# Tuning a minibinder against a DUF7742 protein

The target comes from a DUF7742 domain-containing protein of the Paracoccaceae: MREITQGDIRAAARVMLAHPQDQWQGVMQQMLYQAHCADCCRKALGVVHPRLGNGTLMSVALARQPVSEPLPSDQDYLVAIQAVIAAVLDWRAGRQR

The starting binder has 63 residues: MSERVKEMIEIIKEALKAYPGDPKQLKKLKKIKKRFGREIKFSPEEFKELDEEFEKLEEELAN

A model of the two together, with the target as the first chain:
């Protein structure tokens, strides 16, 4: 999977806000897996994936109809961002084993 | 079949289908198989499932 930056985290958080919180862990794991698979396809095929994009979390998130970006101080947005960061860190830790 | 294997195969099929005129698709499929084997930790059962699915895809591209 391509490097995850602030824009990727914000896009994923906007997807979380379109879902009930009890689905967030599952949706995050699916998006991370999809981004990783798309990156592998891009590196092997030399093309951008037609549905999942260029192998970034942002491309996967934007394909999932994220909500409009809330104000930076929005409480629910901050909670969603926190959940995305936690999922990203867990994903990275699992890969290093 | 594992949900992880199912999703990976679907993603690969979508990529191949989007570029049907590429004469190197079979060679690229073999590159994908090698890269996924390095990049994703699969159980022995999942590797077996992957091998079976890749054989089907290789046969489809050869025809």

The site centers on a target helix running past Tyr33, His36, Cys37, Cys40, Cys41, Ala44 and Leu45, followed by a loop bearing Val47, His49, Pro50 and Arg51. The binder meets it with its first two helices and the loop after the second. Every structure and outcome here is computed, with no binding measurements behind it. Each candidate is built on and compared with the current lead, the best design so far.

## R4Q+E14Y+K28L

What happens when three charged binder residues become neutral? Arg4 makes a backbone hydrogen bond to target Tyr33, Glu14 rests on target His49 and forms a salt bridge with Arg51, and Lys28 touches target Leu45 and bonds to its backbone.

The candidate scores far below the start. The model cannot place it reliably, so no contacts reveal which substitution is responsible.

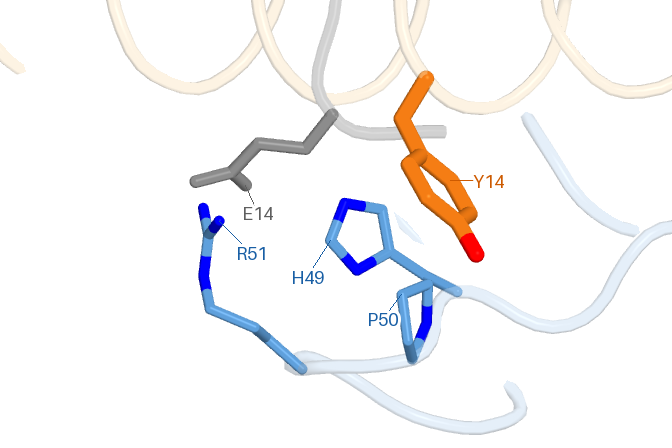
E14Y beside target His49, Pro50 and Arg51, with the old side chain gray, the new one orange and target residues blue. Each close-up shows one of several predicted models, with close polar atoms joined by dashes; the text goes by what most predictions agree on, which may be fewer bonds.

## M8L+P20A+K31R

Do the fringes matter? Binder Met8 only grazes target Tyr33 and Cys37, Lys31 brushes target Ala44, and Pro20, in a binder loop, has no lasting contact.

Predicted affinity is higher, and this becomes the current lead. Leu8 settles against target Cys37, Arg31 hydrogen-bonds to the backbone of target Ala44, and binder Ala15 now meets target Cys41. A snugger fit may explain the gain, though no single substitution can be credited.

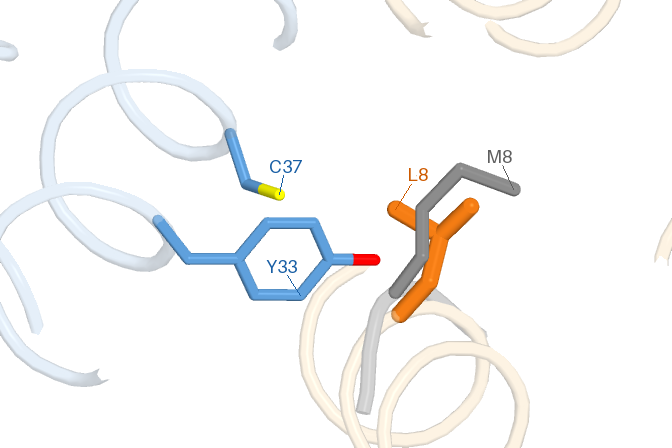
M8L with target Tyr33 and Cys37.

## A15M+R35K

How does a larger side chain fare alongside a swap of positive residues? In the binder's first helix, Ala15 touches target Cys41; in its second, Arg35 lies across target Cys40, Lys43 and Ala44.

The pair is predicted to be harmless but no better, and is not kept. Met15 extends to target Val47 and His49, while Lys35 preserves arginine's contacts. Touching more surface evidently need not help.

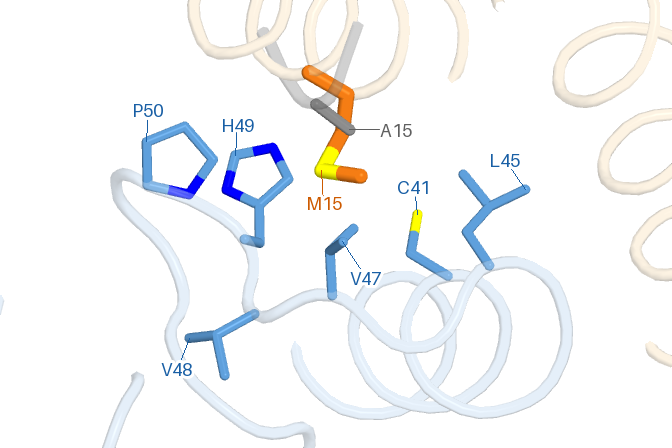
A15M among target Cys41, Leu45, Val47 and His49.

## E14T+E39N

Can neutral polar residues replace two binder glutamates? Glu14 engages target His49 and Arg51. Glu39, ending the second helix, lies against target Cys40 and makes backbone hydrogen bonds to His36 and Arg95.

By the model, this candidate is much less likely to bind. Thr14 still touches target His49 but loses the salt bridge, and Asn39 loses the bond to target Arg95. Removing negative charge near these arginines is a plausible cause.

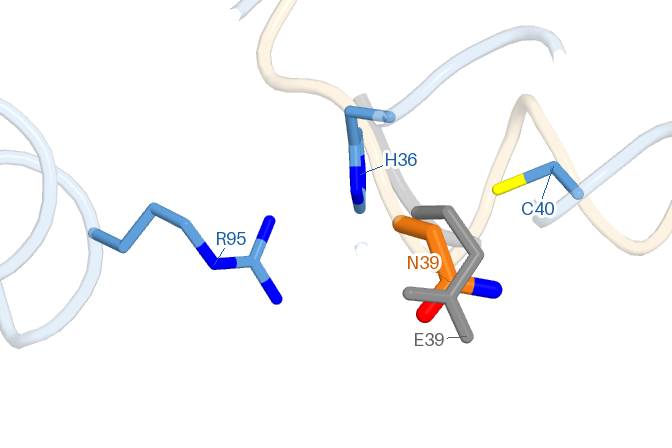
E39N with target His36, Cys40 and Arg95.

## E14R+F36H+E39D

What comes of a reversed charge, a more polar ring and a shorter acid? Binder Glu14 pairs with target Arg51, Phe36 covers target Cys37, Cys40 and Cys41, and Glu39 also touches target Cys40.

Predicted affinity is far lower, and no dependable binding arrangement emerges. Arg14 might repel target Arg51, and histidine may suit the nonpolar cysteine patch poorly, but both ideas rest on chemistry alone.

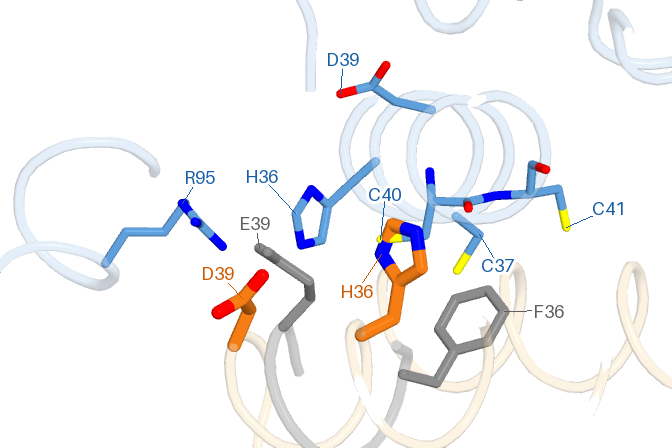
F36H and E39D laid onto the earlier design's pose, near target His36, Cys37, Cys40, Cys41 and Arg95.

## K17E+I32L

Does it matter where a side chain branches? Binder Ile32, in the second helix, touches target Leu45 and becomes leucine. Binder Lys17, which has no regular partner, reverses its charge.

The candidate scores about level with the current lead, which stays. Leu32 spreads over target Cys40, Cys41, Ala44 and Leu45, but binder Ala15 and Phe36 lose target Cys41, so the changes may cancel.

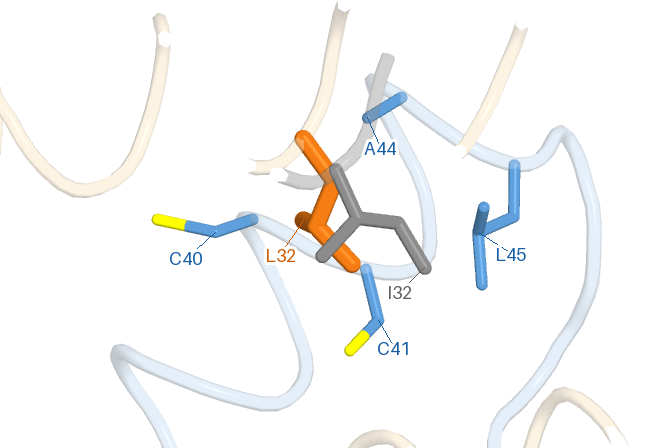
I32L with target Cys40, Cys41, Ala44 and Leu45.

## F36L+E39R

How does the binder's second helix take a smaller hydrophobe and a positive charge? Phe36 spans the target's cysteine patch, with Glu39 beside it on target Cys40.

The substitutions are predicted to be harmful. Leu36 reaches only target Cys40, and Arg39 sits near the positive target Lys43. Thinner packing and charge repulsion could both contribute.

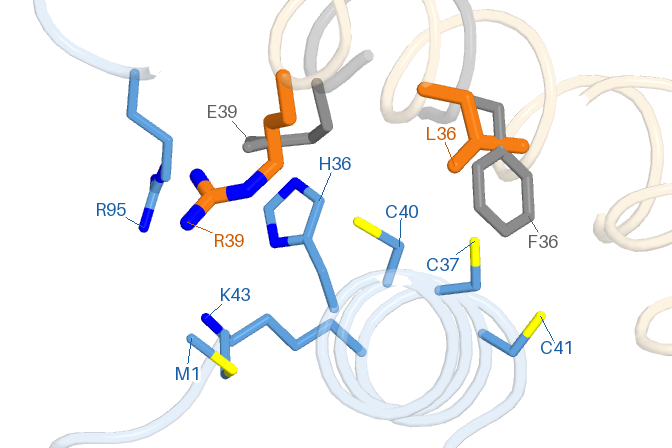
E39R and F36L near target His36, Cys37, Cys40, Cys41 and Lys43.

## I11V+I32V+E39F

What if two isoleucines shrink and a glutamate turns aromatic? Binder Ile11, in the first helix, nestles among target Cys37, His49 and Leu52. Binder Ile32 and Glu39 touch target Leu45 and Cys40, respectively.

This scores far below the current lead. Both valines retain the old partners, whereas Phe39 loses target Cys40 and the bond to His36. That points toward position 39, though the smaller valines may also fit more loosely.

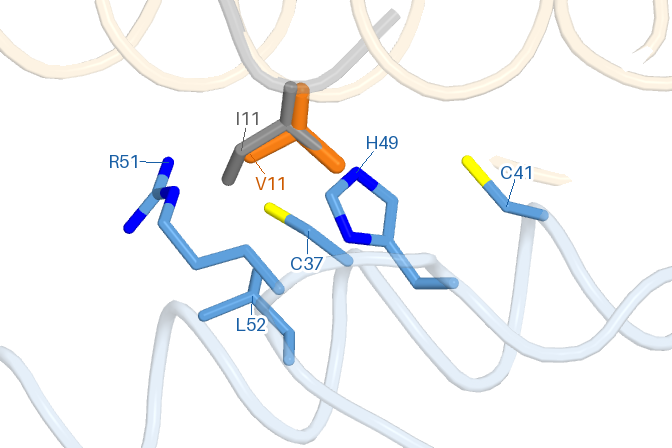
I11V among target Cys37, Cys41, His49 and Leu52.

## I11M+E14T+I40Q

What does a flexible methionine do alongside two neutral polar replacements? Binder Ile11 and Glu14 share target His49, with Glu14 also bridging to Arg51. Ile40, in the binder loop, leans on target Tyr33 and His36.

Binding is much less likely, by the model. Met11 adds target Ala38 and Cys41, but Thr14 has no salt bridge and Gln40 loses target His36. Those losses may outweigh any extra packing.

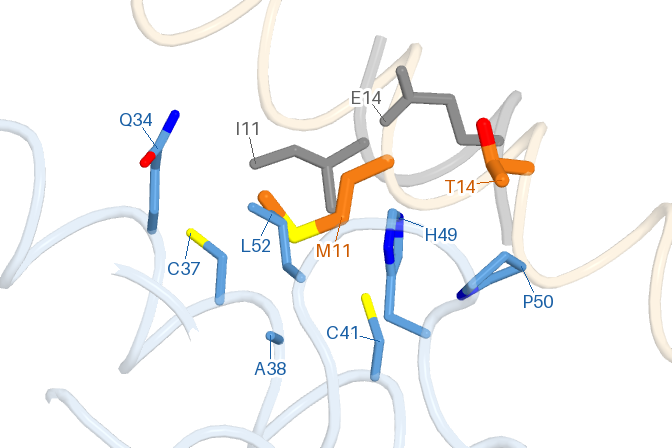
I11M and E14T with target Cys37, Ala38, Cys41, His49 and Leu52.

## R31K+R35E

Can two binder arginines give way to lysine and glutamate? Arg31 bonds to the backbone of target Ala44, and Arg35 stretches over target Cys40, Lys43 and Ala44.

Predicted affinity is lower. Lys31 touches target Ala44 without the hydrogen bond, and Glu35 loses Ala44 while forming no salt bridge with target Lys43. An opposite charge nearby apparently does not compensate.

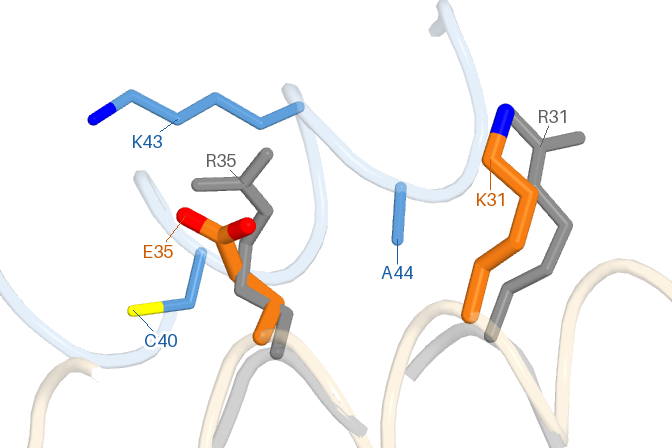
R35E and R31K beside target Cys40, Lys43 and Ala44.

## R4P+E7L+E39Y

How do more hydrophobic residues suit this end of the site? Binder Arg4 and Glu7 rest on target Tyr33, Glu7 hydrogen-bonds to target Gln34, and Glu39 contacts target His36, Cys40 and Arg95.

The combination is predicted to be very harmful. Pro4 keeps its contacts, but Leu7 loses target Gln34 and Tyr39 merely touches target His36. Lost hydrogen bonds are a likely cost, and proline may also strain the helix.

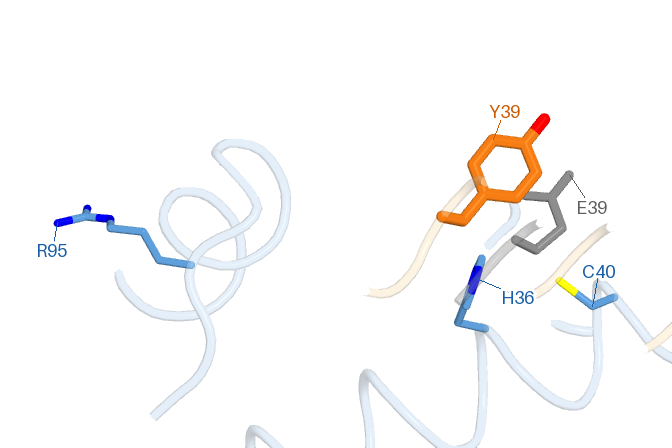
E39Y with target His36, Cys40 and Arg95.

## E14D+R31Y

What follows from shortening an acid and trading arginine for a ring? Binder Glu14 reaches target His49 and Arg51, while Arg31 bonds to target Ala44.

The candidate scores far below the current lead. Asp14 keeps the salt bridge but leaves target His49, and Tyr31 hardly reaches target Ala44. Charge alone may be insufficient at position 14, although the lost bond at 31 clouds that reading.

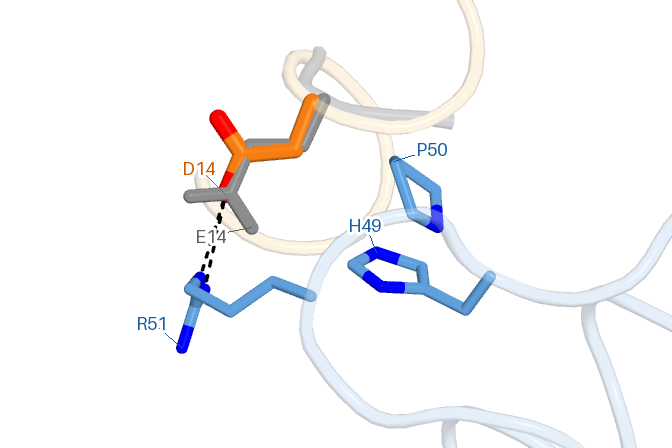
E14D beside target His49, Pro50 and Arg51.

## A18E+I32L

How does leucine at 32 behave with a different companion? Binder Ile32 touches target Leu45, and Ala18, late in the binder's first helix, has no stable contact in the current lead.

The pair is predicted to be helpful and is carried forward as the current lead. Glu18 reaches target Pro50, and Leu32 touches target Cys41 and Leu45 while binder Phe36 keeps its partners. Since I32L brought no gain alongside K17E, Glu18 or the pairing probably makes the difference.

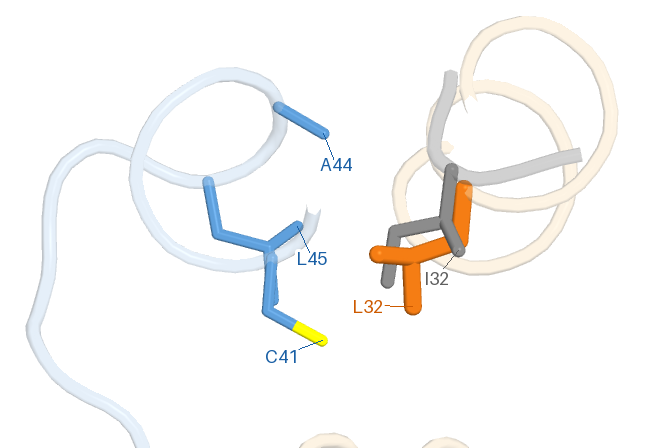
I32L with target Cys41, Ala44 and Leu45.

## L32F+E39L

Would a greasier second helix suit the target? Binder Leu32 sits on target Cys41 and Leu45, while Glu39 touches target Cys40 and makes a backbone bond to His36.

Predicted affinity is much lower. Phe32 adds target Cys40 and Ala44, but Leu39 only rests on target His36, and binder Arg35 loses target Cys40 and Ala44. The ring may crowd that arginine, and replacing Glu39 is again suspect.

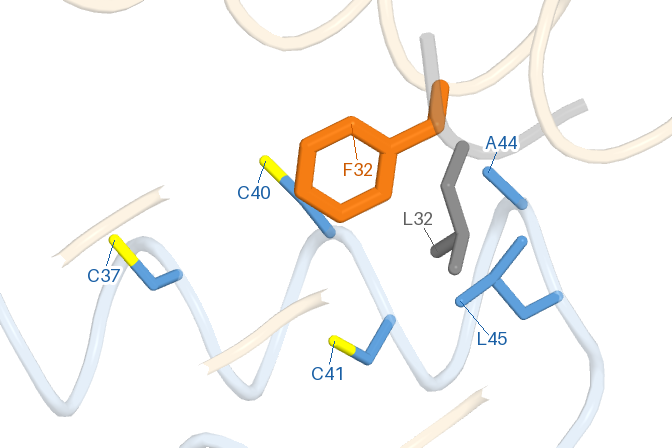
L32F among target Cys37, Cys40, Cys41, Ala44 and Leu45.

## K17E+Y19I

How sensitive is the end of the binder's first helix? Lys17 has no persistent contact, and Tyr19 only skims target Leu45 and Val47.

By the model, binding is about as likely as before, so the current lead stands. Ile19 meets target Leu45, but binder Phe36 loses target Cys41, among other shifts that may balance out.

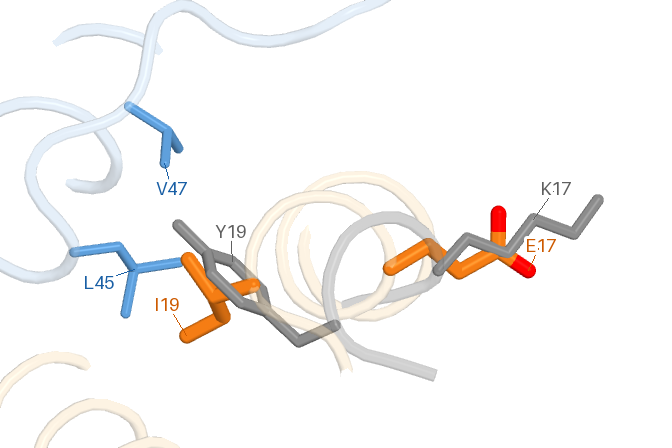
Y19I and K17E with target Leu45 and Val47.

## Y19I+R35M+L61I

Does binder position 35 need a charge? Arg35 lies along target Cys40, Lys43 and Ala44. Also changing are the binder's lightly engaged Tyr19 and its third-helix Leu61, which has no consistent target contact.

The set is predicted to be harmless, without a gain, and is not adopted. Met35 keeps arginine's partners, Ile19 touches target Leu45, and Ile61 stays uninvolved. Position 35 seems to contribute mainly through its long, largely nonpolar stem.

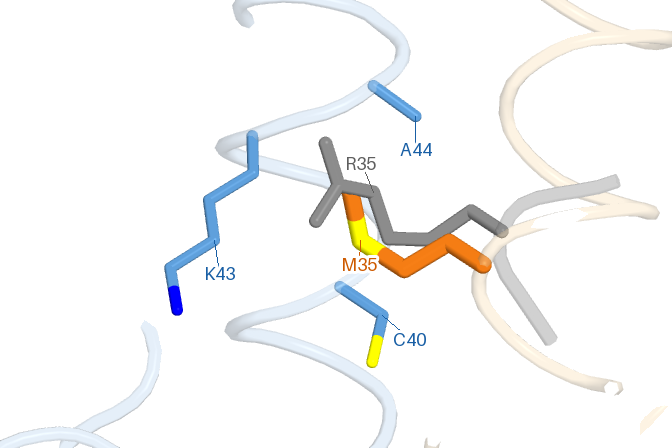
R35M beside target Cys40, Lys43 and Ala44.

## M8L+A18E+P20A+K31R+I32L

The best design combines these substitutions, scores far above the start and has a confidently modelled interface: MSERVKELIEIIKEALKEYAGDPKQLKKLKRLKKRFGREIKFSPEEFKELDEEFEKLEEELAN

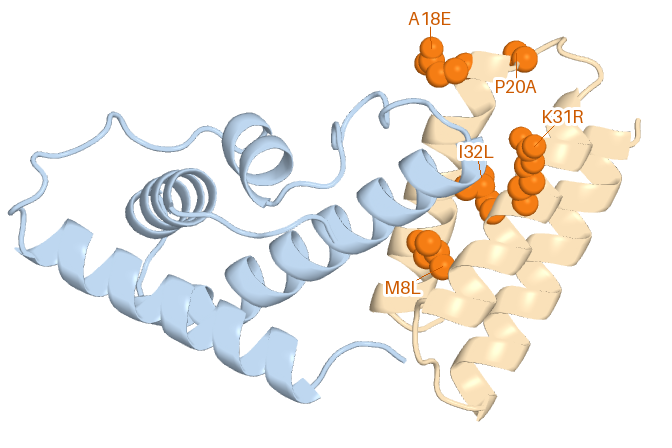
The final complex, with the target pale blue, the binder pale orange and side chains that differ from the start as orange spheres.

## What this target wants from a binder

The predictions favor a hydrophobic center: binder Ile11 between target Cys37, His49 and Leu52, Phe36 across the cysteines, Leu32 on target Cys41 and Leu45, and Ile40 against target Tyr33 and His36.

Around it they favor glutamates. Binder Glu14 has both the reach for target His49 and the charge for Arg51, while Glu39 fits against target His36 and Cys40. Every candidate replacing either scores lower, though each also carries other substitutions. Binder Glu7 hydrogen-bonds to target Gln30 and Gln34, and Glu18 extends the interface to target Pro50. Binder position 35 accepts long arginine, lysine or methionine side chains. Leu8 and Arg31 arrive with a predicted gain, but neither holds a steady contact in the final model, so their roles are less certain.

The predictions argue against shortening, neutralizing or reversing the acids at binder positions 14 and 39, shrinking Phe36, or putting an acid at 35. Extra hydrophobic contact elsewhere does not appear to repay the loss of either glutamate.